# Side-chain replacements in a minibinder against ribosomal protein uL18

The target was bacterial uL18, a protein of the large ribosomal subunit. Its site comprised an exposed β-sheet face bearing aromatic and polar side chains, flanked by lysine-rich segments.

Target sequence: MKDKIEKRLRRKAHIKKVMKNNTKPRLCVFKSLNNIYAQVFSPDNNVLAQASSLSKGIKEKIKGHSGNVEAAKIVGMEIAELCKQKSIIDVAFDRNGYIYHGRVKALADAARENGLNF

Starting 70-residue binder: GEEEEEEVYLSELIRRFVIEMMEAVEEAAENGLDPDGFEVDFEKIVKKFPEIDSPLARSMKEFFKEILSQ

Predicted starting complex, target first:
């Protein structure tokens, strides 16, 4: 009761908005042990496109197993196609702190090869 | 600086939100919680992130729910 100053407002005050780099969407990569996901956010954090190695249409294209480089390439191709359908070509790549190699690199390379500019 | 506020960008909160959704969906898909469908308590996850705008939260729920509906 005396700890009213522990209101969530202090945590809220610690939260900073994304700085205004609102000239282009960002392509964000997420991965787990077995899957990889790509999401494209507007500068205002609205979702513009999403693709995943777990989605049925993409999952059917993946041969062999391994949340692997080939799956990452397919996800990269798909996210690029979805972006092109919305006339989104120029994006910023956000690797989300993952190391730029393996699946993350494969996704980025495939997206770039399929028309995204970053 | 010993008194620095913990600064958390909104983009970082969105990242954590997506990871939480992703992990819940993968666990449900792997374990087969219900033969007729896989139920993830998406509302429980959404409540953990009150800073996330409702349209974004809805888009994520729809995306991951679609994955489970196969």

Binder helices 1 and 3 initially lay across target Phe30, Tyr37 and Phe41, while the binder's N-terminal loop ran alongside target His14 to Lys17. Every structure and binding outcome described here was computed, not measured. The starting design served as the first lead.

## 1. Met22 to Ile, Leu56 to Phe

With these replacements, predicted binding fell sharply. Binder residue 22 exchanged packing on target Lys31 and Ser32 for Phe30, keeping Tyr37. Phe56 still met target Phe41 but lost Asn45. The binder shifted, and its N-terminal loop lost links to target His14 and Lys16. Either change in shape could have been responsible, and neither was retained.

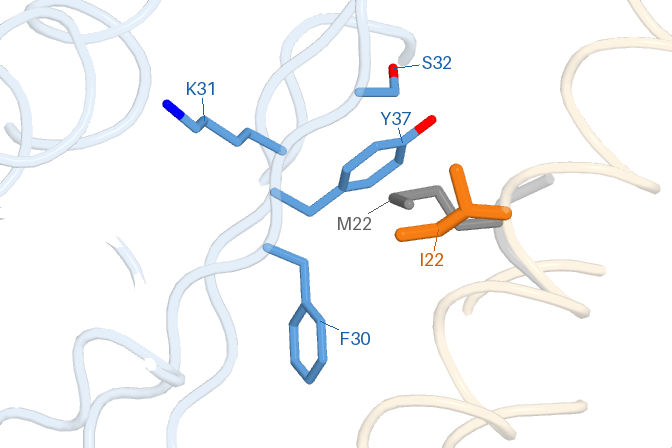
Met22 to Ile, with the old side chain in gray, the new in orange, and target Phe30, Lys31, Ser32 and Tyr37 in blue. These views use one predicted model apiece and draw its polar contacts as dashes; some don't hold up in repeat predictions, and the text doesn't count them.

## 2. Glu26 to Phe, Phe63 to Ile

The modelled complex became far less stable, with no reliable pose. Binder Glu26 had hydrogen-bonded to target Ser32, Asn35 and Tyr37, which a phenyl ring cannot do. Binder Phe63 had covered target Gln50, Ala51 and Ser52, a stretch that the shorter isoleucine might not span.

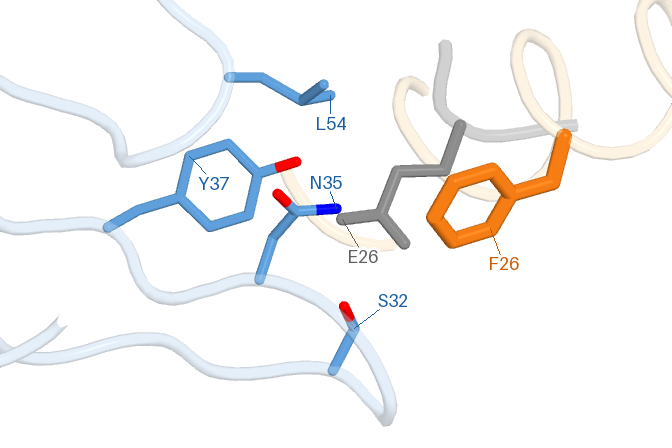
Glu26 to Phe, overlaid on the earlier pose, with target Ser32, Asn35 and Tyr37.

## 3. Glu5 to Lys, Leu10 to Phe

This pair was predicted to make the binder much worse, leaving its placement uncertain. Binder Glu5 had rested against target His14, while Leu10 had packed on Lys17 and formed a backbone hydrogen bond with Lys16. Added positive charge or ring bulk may have disturbed this basic edge.

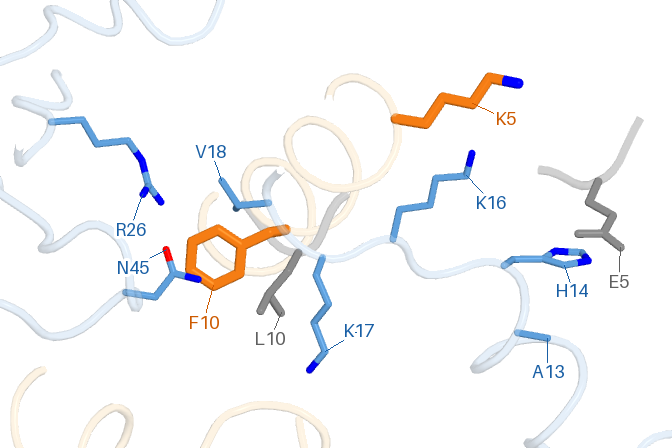
Glu5 to Lys and Leu10 to Phe, overlaid on the earlier pose, near target His14, Lys16 and Lys17.

## 4. Glu5 to Asp, Phe63 to Leu

Computed binding dropped steeply, and no dependable pose emerged. Aspartate preserved the charge beside target His14 with a shorter reach. Leucine kept position 63 hydrophobic but removed the flat ring lying over target Gln50 to Ser52, plausibly the greater loss.

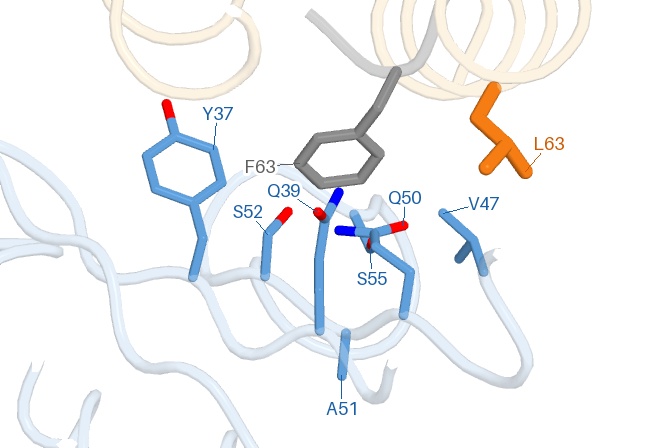
Phe63 to Leu, with target Gln50, Ala51 and Ser52.

## 5. Glu7 to Lys, Val8 to Thr

The complex was predicted to be less stable. The charge reversal exchanged a salt bridge to target Lys16 for one to Asp44. Binder residue 8 lost its backbone hydrogen bonds to target His14 and Lys16 and only grazed Ala13. The pose moved and neighbouring contacts disappeared, suggesting that the new salt bridge did not compensate for the released loop.

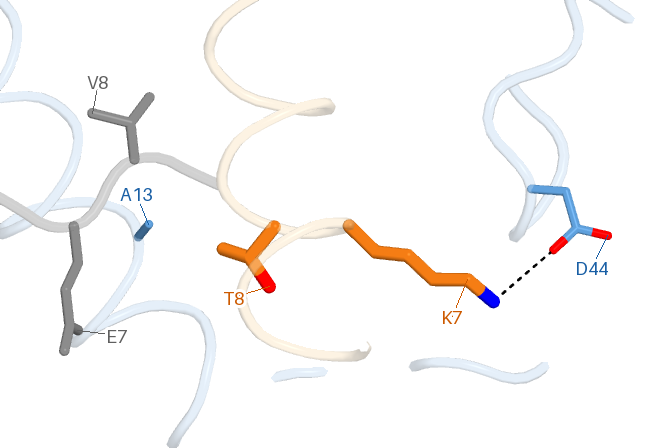
Glu7 to Lys and Val8 to Thr, with the old binder overlaid on the new pose, near target Ala13 and Asp44.

## 6. Glu26 to Ser, Leu56 to Tyr

These replacements made for a much poorer predicted binder, without a trustworthy pose. Serine was probably too short to reproduce the hydrogen bonds from binder Glu26 to target Ser32, Asn35 and Tyr37. Tyrosine also introduced a large ring where leucine had fitted against target Phe41 and Asn45.

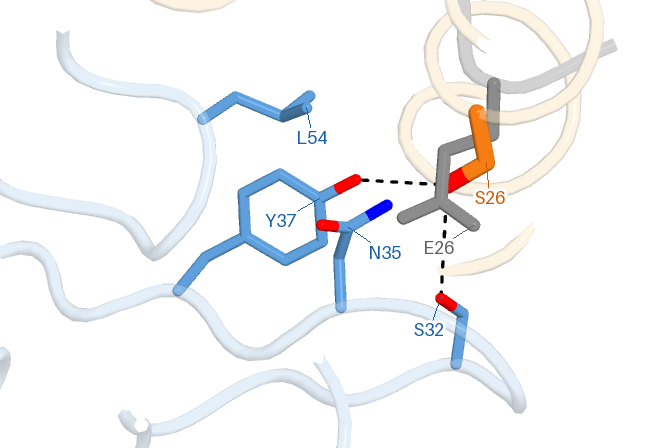
Glu26 to Ser, with target Ser32, Asn35 and Tyr37.

## 7. Phe63 to Lys, Gln70 to Glu

Predicted binding declined greatly, and the binder could not be placed with confidence. A flexible, charged side chain replaced the ring over target Gln50 to Ser52. Glutamate might have attracted target Lys56, which binder Gln70 had touched, but any such benefit was evidently insufficient.

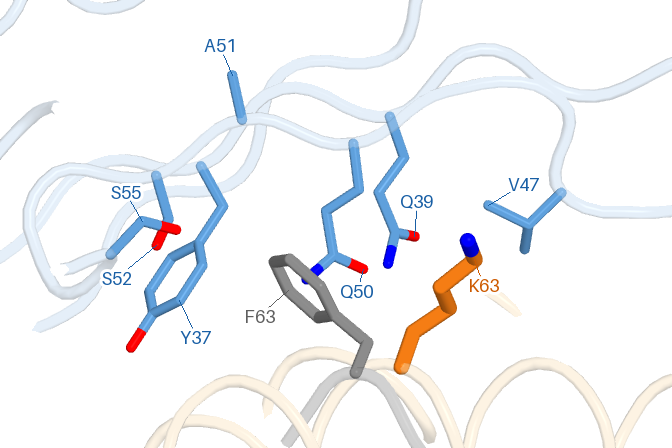
Phe63 to Lys, with target Gln50, Ala51 and Ser52.

## 8. Leu13 to Tyr, Arg15 to Thr

The modelled complex was about as stable as before. Binder Tyr13 met target Ile15, as leucine had. Thr15 kept target Phe30 but lost Asn96, while binder Phe63 gained contact with Tyr37. Both positions appeared tolerant, but the current lead remained the starting design.

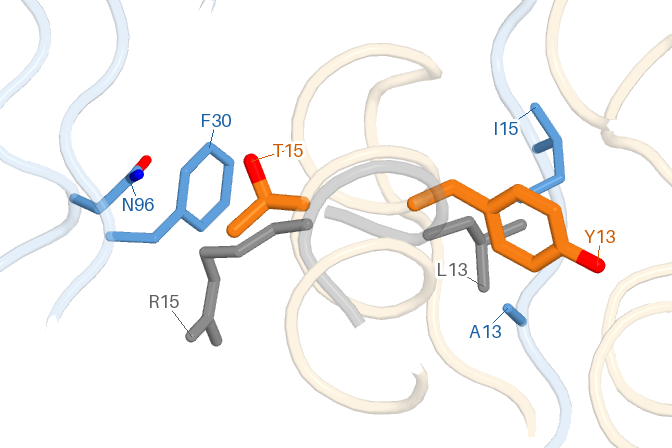
Leu13 to Tyr and Arg15 to Thr, with target Ile15, Phe30 and Asn96.

## 9. Leu10 to Gln, Pro50 to Arg, Gln70 to Asn

This variant was expected to bind far worse and yielded no reliable pose. Position 10 became polar beside target Lys16 and Lys17, and the amide next to target Lys56 was shortened. Binder Pro50 had made no consistent target contact, although losing its rigidity could have altered its loop. The effects could not be separated.

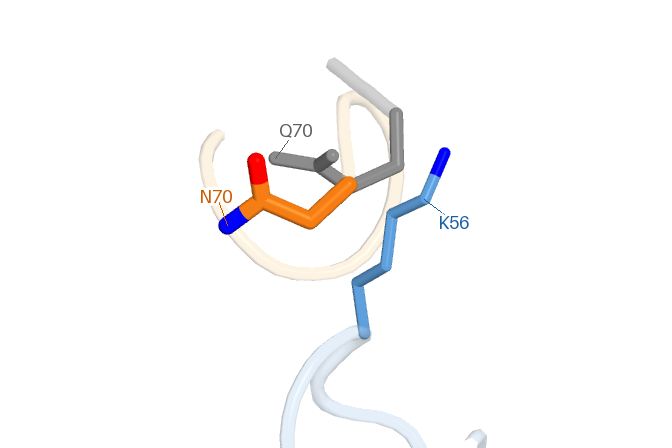
Gln70 to Asn, overlaid on the earlier pose, beside target Lys56.

## 10. Leu10 to Asp, Glu51 to Ile, Phe63 to Thr

Computed binding went down markedly, leaving the pose unresolved. Despite the nearby target lysines, aspartate may have been a poor substitute for the nonpolar packing of binder Leu10. Position 51, which had touched target Ile15, lost its charge, and threonine offered little surface to cover target Gln50 to Ser52.

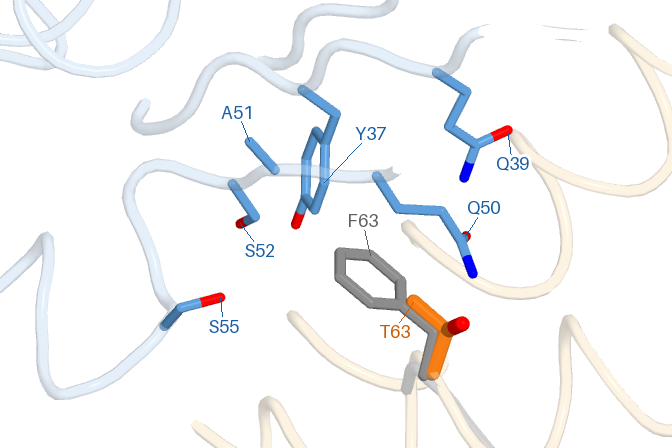
Phe63 to Thr, overlaid on the earlier pose, with target Gln50, Ala51 and Ser52.

## 11. Val18 to Thr, Ile19 to Phe, Glu26 to Lys

The predicted complex was much less stable, and its geometry was uncertain. Binder Val18 and Ile19 had both packed against target Phe30; one became more polar and the other bulkier. Lysine at 26 could not accept the hydrogen bonds that glutamate had received from target Ser32, Asn35 and Tyr37.

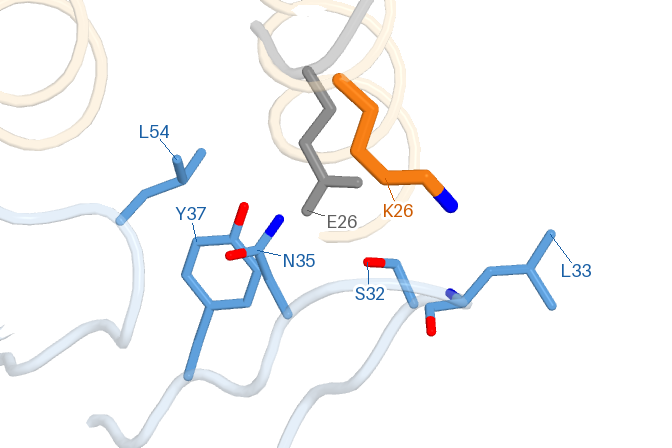
Glu26 to Lys, overlaid on the earlier pose, with target Ser32, Asn35 and Tyr37.

## 12. Leu10 to Trp, Leu13 to Ile

The pair made the binder far worse in prediction, with no credible placement. Both positions stayed hydrophobic, but tryptophan added bulk beside target Lys16 and Lys17, and isoleucine altered the branching against target Ile15. Every variant changing binder Leu10 had lost its pose, suggesting a need for leucine's particular shape, though it was never replaced alone.

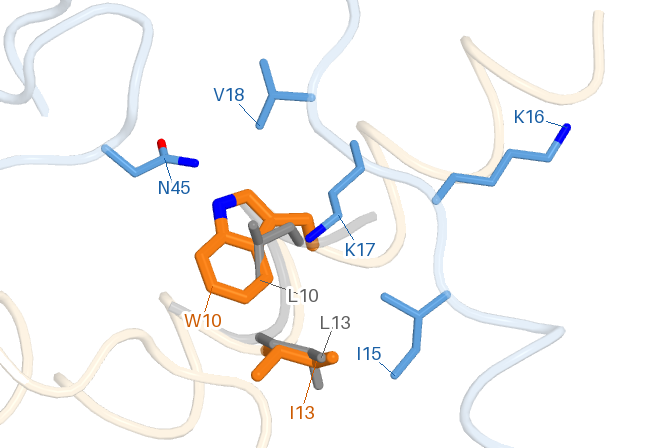
Leu10 to Trp and Leu13 to Ile, overlaid on the earlier pose, near target Ile15, Lys16 and Lys17.

## 13. Met60 to Gln, Phe63 to Trp

With these replacements, predicted binding rose. Binder Gln60 hydrogen-bonded to target Gln39, where methionine had only packed on Gln39 and Phe41. Trp63 kept target Gln50 to Ser52 and extended to Tyr37 and Gln39. The paired amides and broader ring probably outweighed contacts lost by binder Arg15, Leu56 and Ser59. This variant became the current lead.

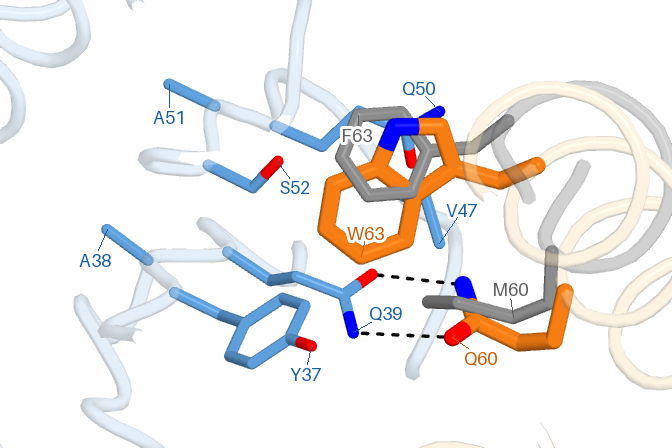
Met60 to Gln and Phe63 to Trp, with target Tyr37, Gln39 and Gln50 to Ser52.

## 14. Arg15 to Asn, Gln70 to Asn

The modelled complex became more stable. Binder Asn15 gave up arginine's salt bridge to target Asp94 but hydrogen-bonded to both Asp94 and Asn96 and packed on Phe30. Asn70 hydrogen-bonded to the backbone of target Leu54 instead of Lys56, and its own backbone bonded to Lys59. Short amides appeared to suit both sites, although binder Val8 lost its bond to target His14. Both replacements were carried forward.

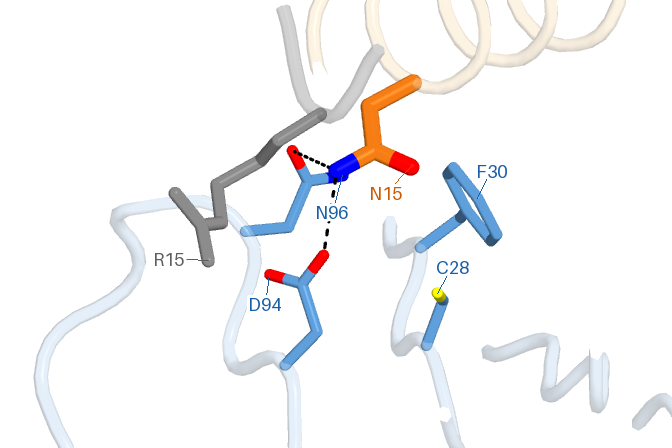
Arg15 to Asn, with target Phe30, Asp94 and Asn96.

## 15. Met22 to Ile, Ala29 to Lys, Ile67 to Leu

These three replacements produced a better predicted binder. Binder Leu67 added target Ser52 and Ser55 to the existing contacts with Tyr37 and Leu54. Lys29 reached target Leu54, which alanine had not, despite approaching the like-charged Lys59. Ile22 kept target Phe30 and Tyr37 but released Lys31 and Ser32.

Fuller packing around target Leu54 may have explained the gain. Since Ile22 had also appeared in variant 1, its effect was either secondary or dependent on context. All three entered the current lead.

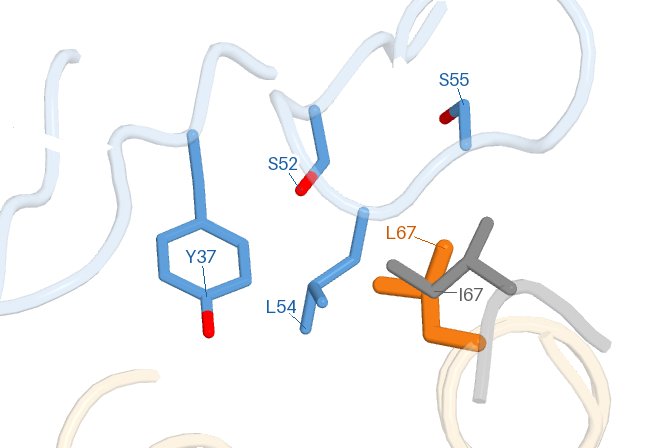
Ile67 to Leu, with the old binder overlaid on the new pose, beside target Tyr37, Ser52, Leu54 and Ser55.

## 16. Val8 to Glu, Tyr9 to Glu, Ser11 to Arg

Computed binding stayed essentially flat. Binder residue 8 lost its backbone bond to target Lys16, and residue 9 left Val18 and Lys20. Arg11 hydrogen-bonded to target Asn22 but lay near the like-charged Arg26. In the shifted pose, binder Glu7 traded target Lys16 for Asn22 and Glu4 reached Val18, perhaps offsetting the losses. The current lead was unchanged.

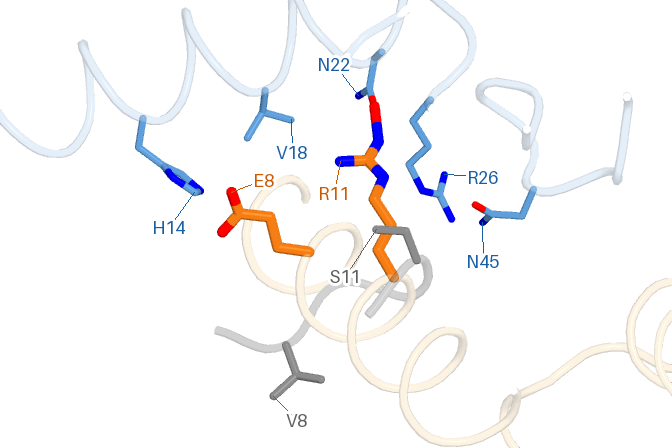
Val8 to Glu and Ser11 to Arg, with the old binder overlaid on the new pose, near target His14, Val18, Asn22 and Arg26.

## 17. Leu56 to Trp, Phe64 to His

The complex was predicted to be far less stable. Binder Leu56 had only brushed target Phe41, Asn45 and Val47, whereas tryptophan hydrogen-bonded to the Asn45 backbone. His64 lost phenylalanine's packing on target Tyr37. The pose shifted, and the salt bridge from binder Glu7 to target Lys16 broke. Added bulk at 56, lost hydrophobic packing at 64, or both may have been responsible.

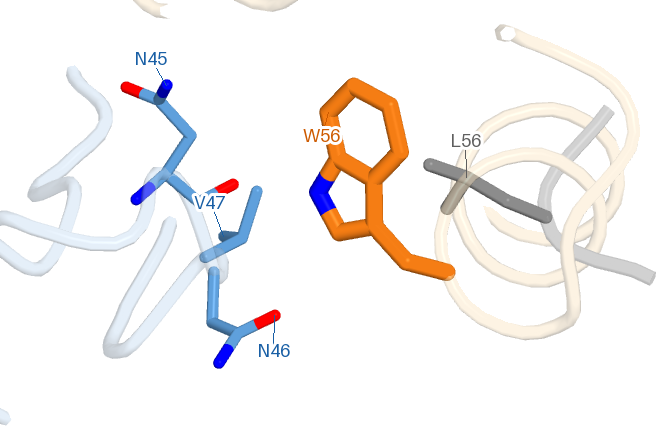
Leu56 to Trp, with the old binder overlaid on the new pose, near target Asn45 and Val47.

## 18. Ile14 to Arg, Ser59 to Met

This pair made the binder worse in prediction. Binder Arg14 kept target Phe41 and hydrogen-bonded to Asn45, but brought positive charge close to Arg26. Met59 packed on target Val47, which serine had scarcely reached. The binder moved and its Glu7 and Val8 let go of target Lys16, possibly because of that charge repulsion.

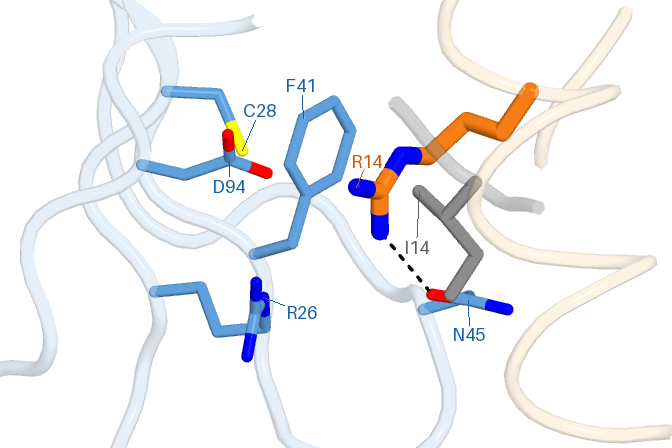
Ile14 to Arg, with target Arg26, Phe41 and Asn45.

## 19. Ile14 to Arg, Ile19 to Gln, Trp63 to Phe

Predicted binding went down. Binder Arg14 again approached target Arg26, now also forming a salt bridge with Asp94. Gln19 replaced marginal contacts with hydrogen bonds to target Tyr98 and the Lys31 backbone. Phe63 retained only target Gln50 from tryptophan's broad footprint. The pose shifted away from target Lys16, and the new polar bonds apparently did not repay the losses. The variant was not retained.

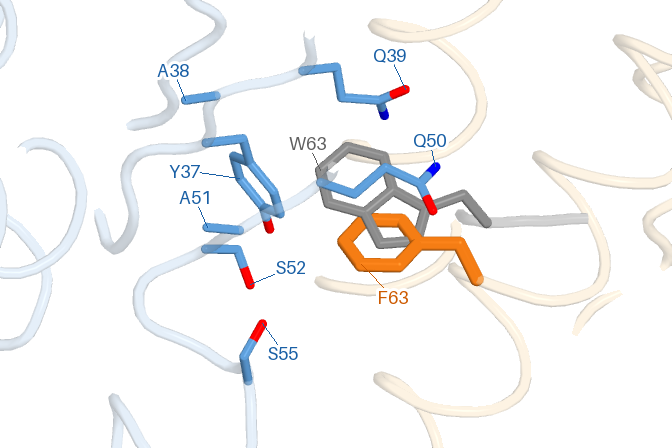
Trp63 to Phe, with target Tyr37, Gln39 and Gln50 to Ser52.

## Final design and what the predictions favored

Variant 15 was the best overall, with a confidently modelled interface and far better predicted binding than the start. It carried Arg15 to Asn, Met22 to Ile, Ala29 to Lys, Met60 to Gln, Phe63 to Trp, Ile67 to Leu and Gln70 to Asn.

Final sequence: GEEEEEEVYLSELINRFVIEMIEAVEEAKENGLDPDGFEVDFEKIVKKFPEIDSPLARSQKEWFKELLSN

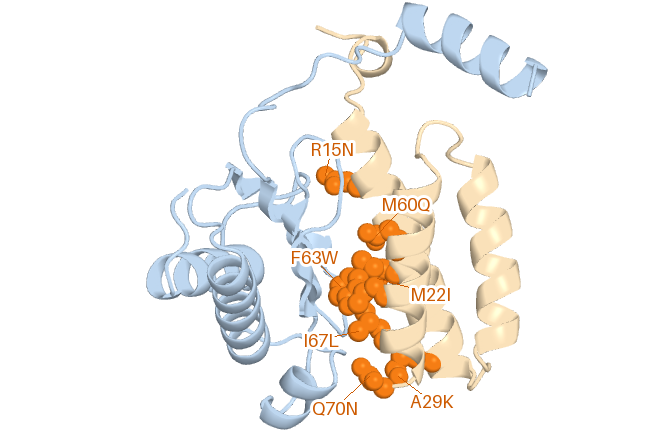
The final complex, with the target in pale blue, the binder in pale orange and side chains differing from the start as orange spheres.

Because replacements were always combined, the preferences at individual positions remained inferences. The predictions favored a hydrophobic centre: a broad aromatic, preferably tryptophan, at binder position 63 over target Tyr37, Gln39 and Gln50 to Ser52, with Phe64 and Leu67 also on Tyr37. Branched nonpolar residues suited binder position 14 against target Phe41, and positions 18 and 22 against Phe30.

Around this centre, they favored hydrogen-bonding side chains of matching reach: binder Glu26 for target Ser32, Asn35 and Tyr37, Gln60 for Gln39, Asn15 for Asp94 and Asn96, and Asn70 for the Leu54 backbone. The best design also held target Lys16 through binder Glu7 and the Val8 backbone, although one rearrangement of that loop was tolerated.

The predictions disfavored variants that replaced binder Leu10 or Glu26, removed the aromatic ring at 63, or placed an aromatic at 56, histidine at 64 or arginine at 14. A new salt bridge or hydrogen bond was generally not enough when it came with a displaced binder and lost packing.